# Mutational analysis of a minibinder against a Flavobacteriales DUF4919 domain-containing protein

Target, a DUF4919 domain-containing protein from Flavobacteriales: MSENDKKLIPYFQSKDLKKSDYAEIIKISNASLKEFPLNLRVMNFLGYIYHLDGNEAMANKVSHNFYGLFSAIFSSGDGRDCKTGFHVISVSHEYVVMNMLELEIASQGLSGDCDYLSLPKDKYKLPGVYFNITKLKEKGFDF

Starting minibinder: MFLFLFINKSKASKKQLKSERKFLRSFLKSMKASSKRLLRRFVRIMKEYRGDDSSFYVEEILKFLKEN

In silico complex, binder last:
């Protein structure tokens, strides 16, 4: 986790973001995105902060970037098997997918060539979500 | 919309939820027609995993799809 991402944690967890915080959050978020341009979590938060700040143009621009990357990941599979696992290029993207689907994670492990995030028993209809990490291992981004 | 990725719904204020719902509606209206197929896929996959479609995001997505 980058130093800029660590600085954002208190803001991620805040129940009462103040207008006086927006400029600092935007500054840190843009620095984080220079370090990791595909950081979905930061894109997501930055889009919302621009919205709160009344900057709808930038809010929409960043949110469309988030949507573009998320939709590419989400279209790459269905998570039900290793062969049809969602293709990801960062472990952090796995957690973004789980959050967007509103799924709790019971455990994380490997299943063959895939990451497998197990779901709690008796809460959901399927036992877990497969993520294909081949492109992550090859150190390339392939959308 | 994205505070819900990091905040338990039971802890979000009514004002926060209203603001995020408004932003989500605005964003959905800005999307291309081809994005509707992905939104339907998202709802379908969520139902397959969860067994329901009562999530905050899904409610707004379904409303948008019905109206447009």
């Amino acid at each position: 986790m980058s130093e800029n991402d660590k600085k954002l944690i208190p803001y991620f967890q805040s129940k009462d973001l103040k207008k006086s915080d927006y400029a600092e959050i935007i500054k840190i978020s843009n620095a984080s995105l220079k370090e990791f341009p595909l950081n979905l979590r930061v894109m997501n938060f930055l889009g919302y902060i621009y919205h709160l700040d009344g900057n709808e143009a930038m809010a929409n621009k960043v949110s469309h970037n988030f949507y573009g990357l998320f939709s590419a990941i989400f279209s790459s599979g269905d998570g039900r098997d290793c062969k049809t696992g969602f293709h990801v290029i960062s472990v952090s993207h796995e957690y973004v997918v789980m959050n967007m689907l509103e799924l709790e994670i019971a455990s994380q492990g490997l299943s063959g060539d895939c990451d497998y995030l197990s779901l709690p028993k008796d809460k959901y209809k399927l036992p877990g979500v497969y993520f294909n990490i081949t492109k992550l291992k090859e150190k390339g981004f392939d959308f | 919309m994205f505070l819900f990725l990091f905040i338990n719904k039971s802890k979000a204020s009514k004002k926060q939820l209203k603001s995020e719902r408004k932003f989500l509606r605005s964003f959905l209206k800005s999307m291309k027609a081809s994005s509707k197929r992905l939104l339907r896929r998202f709802v379908r996959i969520m139902k397959e995993y969860r067994g329901d479609d009562s999530s905050f995001y899904v409610e707004e997505i379904l409303k948008f799809l019905k109206e447009n």

All structures were modeled, and the effects on binding are predictions that have not been tested by experiment.

## Round 1: F6→D + R41→Y + Y49→N

For F6→D + R41→Y + Y49→N, the predicted effect was strongly negative, and the variant could not be placed reliably. In the starting baseline, binder F6 lay against target R41, while binder R41 contacted target F74 and the G77 backbone. Binder Y49 hydrogen-bonded to the backbone of target D78, G79 and K125, with its ring among L103, L119, L126 and V129. A small, polar asparagine would probably fill this hydrophobic site poorly, although any of the mutations could have contributed.

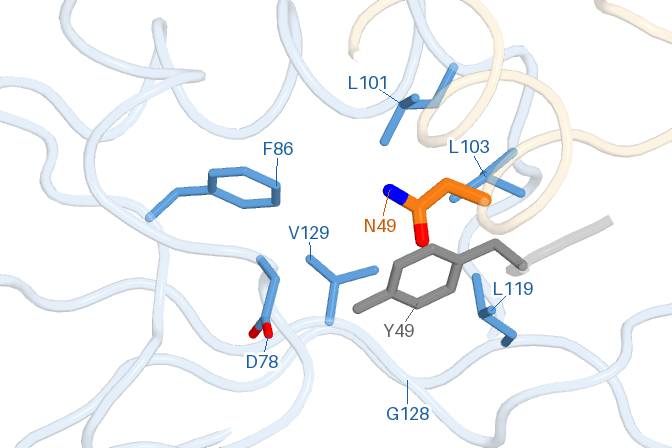
Y49→N laid onto the earlier pose near target D78, L103, L119 and V129, with the old side chain gray, the new one orange and target residues blue. Dashes in these pictures mark polar contacts in a single prediction; the discussion ignores those that don't recur across predictions.

## Round 2: Y49→R + S55→Q

Y49→R + S55→Q also had a strongly negative predicted effect, again leaving the binding mode uncertain. Binder S55 had hydrogen-bonded to target E102, and arginine would bring a charge to the nonpolar surroundings of Y49. Both variants lacking the tyrosine fared badly, suggesting that it was an anchor, but it was never replaced alone.

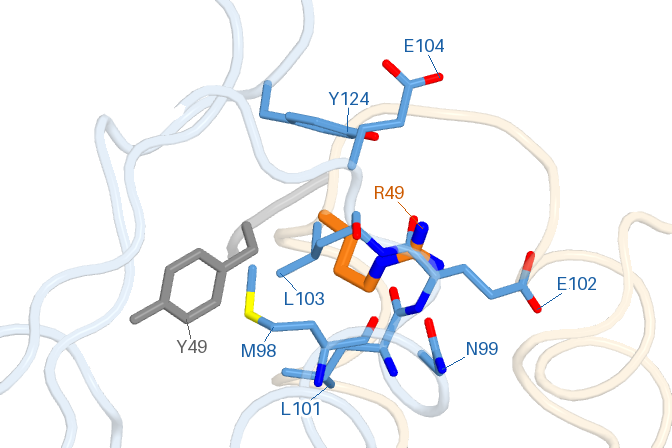
Y49→R laid onto the earlier pose near target L101, E102, L103 and Y124.

## Round 3: K11→N + A33→G + M46→K

The predicted effect of K11→N + A33→G + M46→K was neutral. Binder K46 kept methionine's contact with target L101 and added a salt bridge to E102 and a hydrogen bond to the M100 backbone. Binder N11 made closer contact with target K15, while position 33 stayed off the interface. The added contacts brought no net gain, and the baseline was retained.

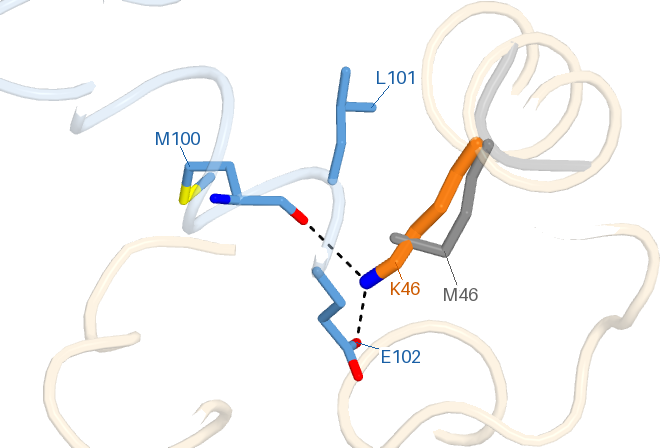
M46→K beside target M100, L101 and E102.

## Round 4: I7→F + E20→Q

With I7→F + E20→Q, the prediction was essentially unchanged. Binder I7 had only grazed target F12, and phenylalanine found no stable partner. Binder Q20 rested against target Y48 as glutamate had, suggesting that this contact did not need a charge. Neither mutation was kept.

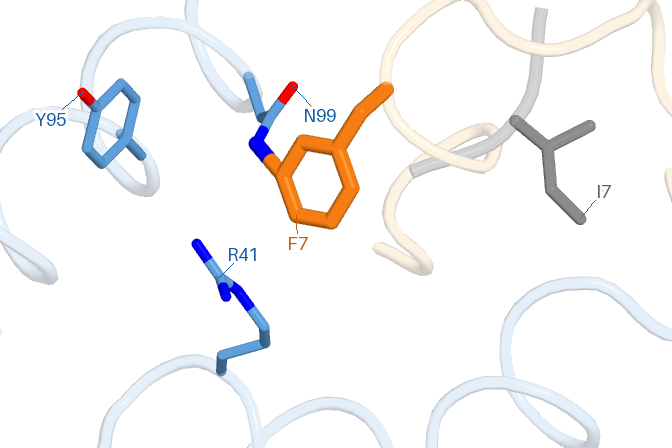
I7→F near target R41, Y95 and N99, with the old binder laid onto the new pose.

## Round 5: L5→P

L5→P was neutral in its predicted effect and was not adopted. Binder L5 had contacted target N44, N99 and M100, with a backbone hydrogen bond to N99. Proline, which lacks an amide hydrogen, kept none of these, and binder F6 also left target R41. This stretch of the N-terminal loop therefore appeared to contribute little.

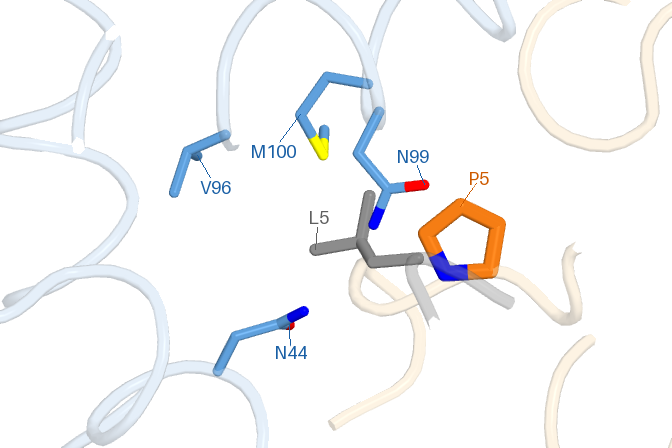
L5→P near target N44, N99 and M100.

## Round 6: F23→Y + F42→L + M46→F

F23→Y + F42→L + M46→F produced no appreciable predicted change, so the baseline stood. In the binder's first helix, Y23 retained target Y48 and H51 but traded G47 and A59 for a hydrogen bond to S63. In its second helix, L42 kept target F74 and exchanged M100 and L101 for F70, while F46 touched L101 and E102. Gains and losses may have canceled.

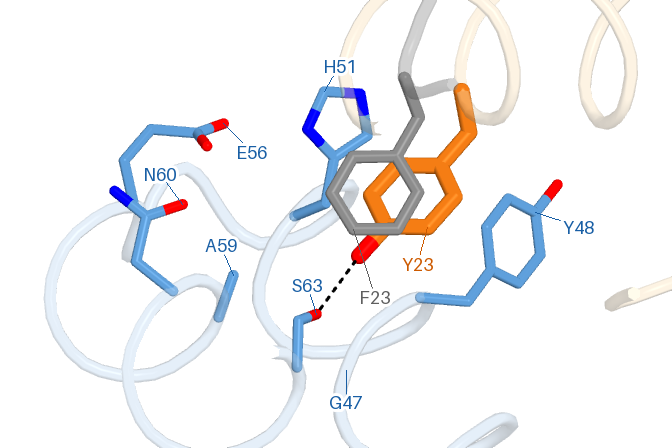
F23→Y among target G47, Y48, H51, A59 and S63.

## Round 7: L3→I + L38→F

For L3→I + L38→F, the predicted effect was positive, and the variant became the baseline. Binder F38, in the second helix, kept leucine's contacts with target Y67, S71 and F74 and also reached F70. Nearby, binder S35 gained a hydrogen bond to target Y67. In the N-terminal loop, I3 lost leucine's contacts with target F45 and Y48. A better fit of the phenyl ring to the aromatic patch was the likelier explanation, though the mutations were not separated.

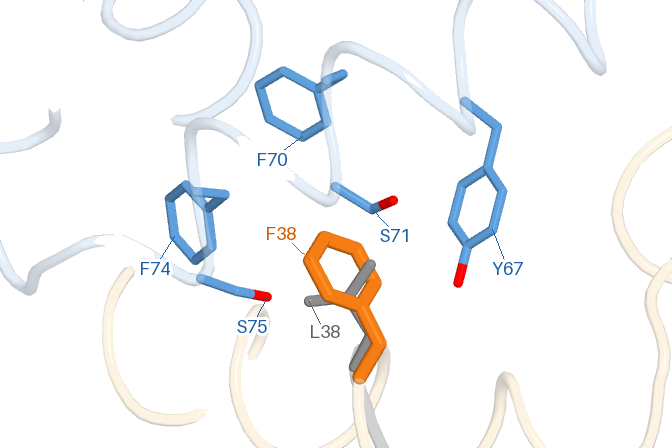
L38→F against target Y67, F70, S71 and F74.

## Round 8: F56→L

F56→L had a neutral predicted effect and was not carried forward. Binder F56, in the third helix, had engaged target E102 through a backbone hydrogen bond. That bond and a similar one from binder Y57 disappeared, suggesting that neither was essential.

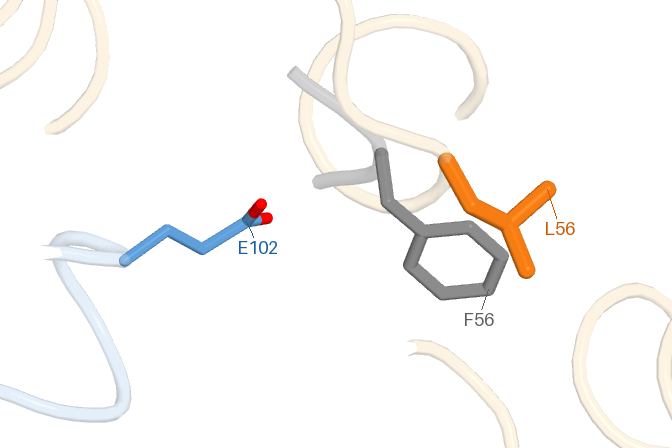
F56→L near target E102.

## Round 9: Q16→K + I45→L

Q16→K + I45→L gave a strongly negative predicted effect and was discarded. Binder Q16 had only brushed target S14, K15 and Y48, and lysine made no lasting contact. Binder L45 touched target F74 and D78, as isoleucine had. Elsewhere, binder F23 shifted from target G47 and Y48 toward A59. Charge repulsion from target K15 or altered branching at position 45 might have disturbed the fit, but the contacts did not clearly explain so large a penalty.

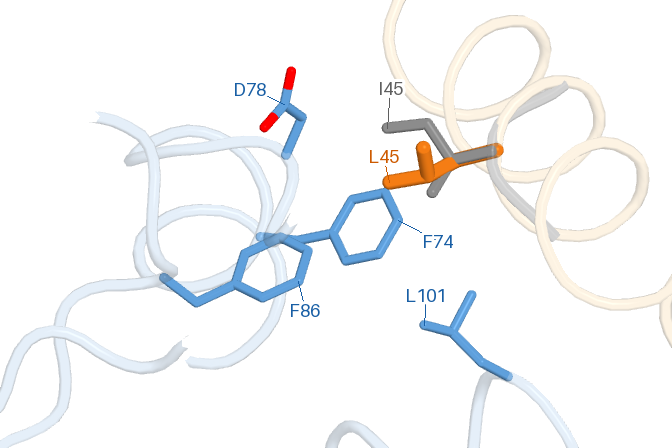
I45→L beside target F74, D78, F86 and L101.

## Round 10: F6→K + S19→E + D53→K

The predicted effect of F6→K + S19→E + D53→K was positive, and all three entered the baseline. Binder D53 had lacked a stable partner, whereas the longer K53 lay along target K123 and Y124 and hydrogen-bonded to the K123 backbone. In the binder's first helix, E19 contacted target L52 where serine had touched Y48. Binder K6 gave up only a marginal contact with target N99. The new loop contacts offered a plausible explanation, but no mutation was isolated.

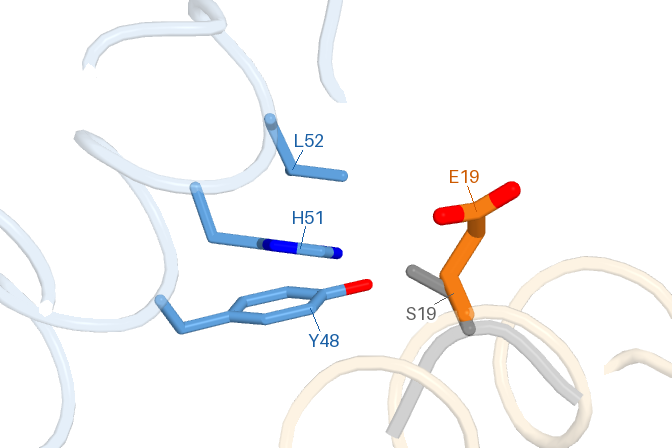
S19→E near target Y48, H51 and L52.

## Round 11: K22→M + R50→Q + S55→N

K22→M + R50→Q + S55→N had a negative predicted effect, leaving the baseline in place. Binder Q50 still hydrogen-bonded to the target backbone and touched Y124, but lost arginine's packing against E102 and L103. Binder K53 also lost its packing against target K123 and Y124. Binder N55 preserved the bond to target E102, and position 22 remained peripheral. Arginine's length, and its charge near E102, may have supported this region.

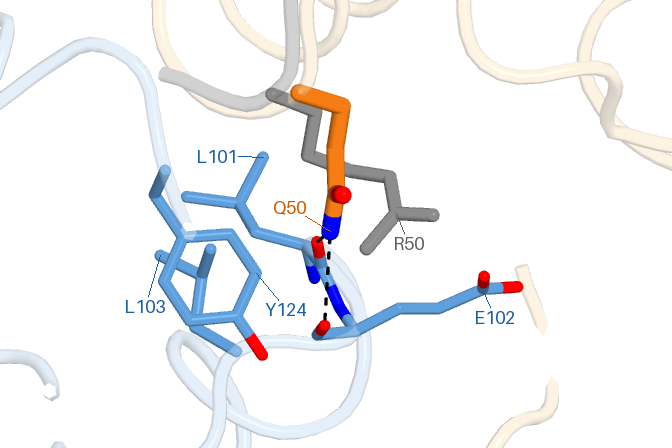
R50→Q beside target L101, E102, L103 and Y124.

## Round 12: E19→D

For E19→D, the prediction barely moved. The shorter acid kept the binder's contact with target L52 and also touched Y48, so exact side-chain length seemed unimportant here. Glutamate was retained.

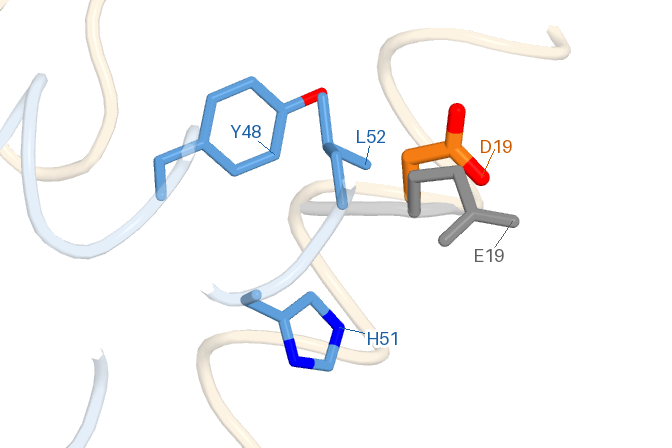
E19→D near target Y48, H51 and L52.

## Round 13: R41→Q

R41→Q on its own had a negative predicted effect and was rejected. From the second helix, binder R41 had hydrogen-bonded to the backbone of target F74 and G77, where a helix gave way to a loop. Glutamine only skimmed F74 and S75. It probably lacked the reach and multiple donors that suit arginine to backbone carbonyls.

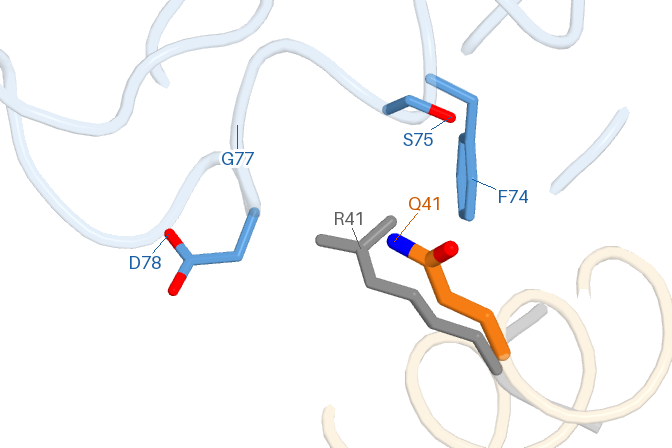
R41→Q beside target F74, S75, G77 and D78.

## Round 14: M46→K

Tested alone, M46→K was neutral in predicted effect, and methionine stayed. As in round 3, binder K46 contacted target L101, hydrogen-bonded to the M100 backbone and formed a salt bridge with E102. The cost of removing water from the charged groups may have offset these bonds.

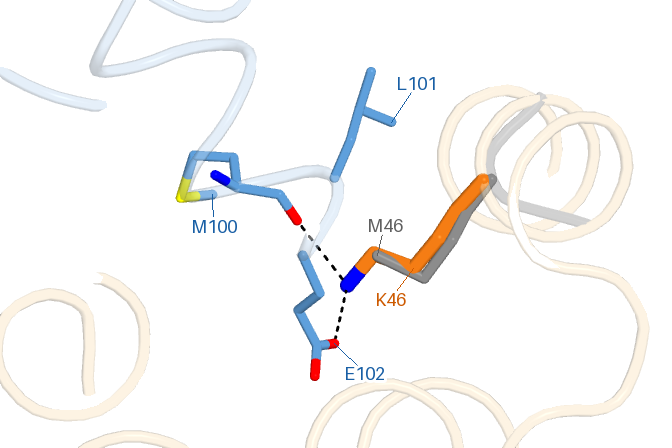
M46→K next to target M100, L101 and E102.

## Round 15: F2→M + F38→W + R50→F

With F2→M + F38→W + R50→F, the predicted effect was strongly negative, no dependable complex emerged, and the baseline was kept. Binder F2 had made only glancing contact with target N44 and N99. Tryptophan may have been too bulky for the site at target Y67, F70 and F74, while binder F50 could not reproduce arginine's side-chain hydrogen bonding near target E102. Their contributions remained unresolved.

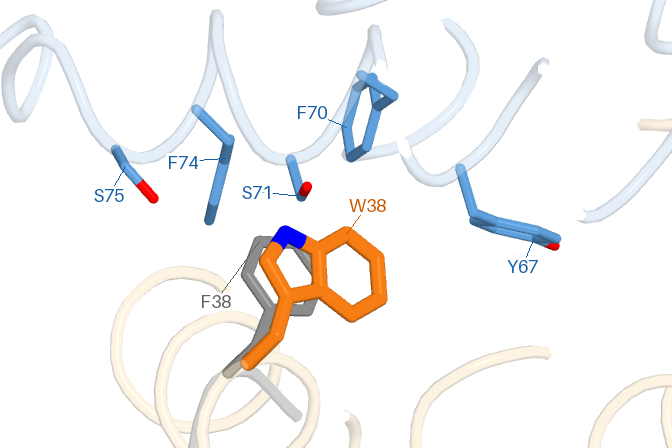
F38→W near target Y67, F70, S71 and F74.

## Round 16: M46→I

M46→I had a positive predicted effect and became the baseline. Binder I46 contacted target L101 as methionine had, and the only added contact was far along the chain, between binder M1 and target R41. The contacts thus explained little. A compact, branched side chain may have fitted L101 better than the longer methionine, lysine or phenylalanine.

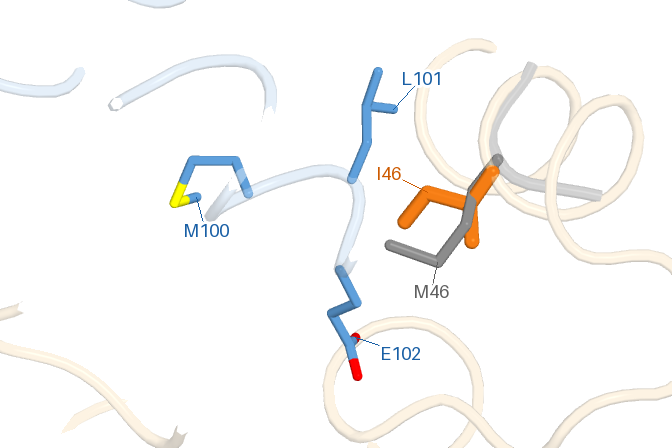
M46→I against target L101, with M100 and E102 nearby.

## Final design and target preferences

The best design carried L3→I + F6→K + S19→E + L38→F + M46→I + D53→K. It had a confidently modeled interface and was predicted to be far better than the start.

Final minibinder: MFIFLKINKSKASKKQLKEERKFLRSFLKSMKASSKRFLRRFVRIIKEYRGDKSSFYVEEILKFLKEN

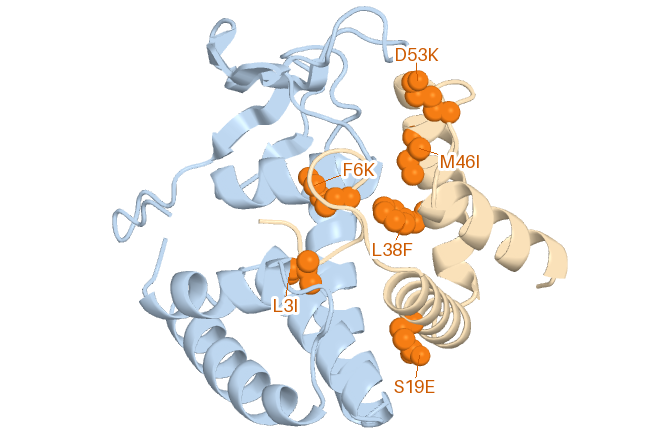
The whole final complex, with the target pale blue, the binder pale orange and side chains that differ from the start as orange spheres.

The predictions favored an interface centered on the binder's second helix. Phenylalanine at 38 and hydrophobic residues at 42 and 45 covered the target's aromatic patch around F70 and F74, and isoleucine was preferred at 46, against target L101. Binder Y49 combined a ring for the hydrophobic site at target L103, L119, L126 and V129 with hydrogen bonds to the surrounding backbone.

Around this core, the models favored long, basic binder side chains: R41 for the target backbone at F74 and G77, and probably R50 and K53 for the loops bearing E102 and Y124. Binder F23 and F27 supplied aromatic contacts with the target helices carrying Y48, H51, H64 and Y67, while the N-terminal loop tolerated several substitutions.

The predictions argued against shortening binder R41 and, less directly, against replacing Y49 or R50, enlarging F38 to tryptophan, or combining Q16→K with I45→L. An added salt bridge from position 46 offered no predicted advantage.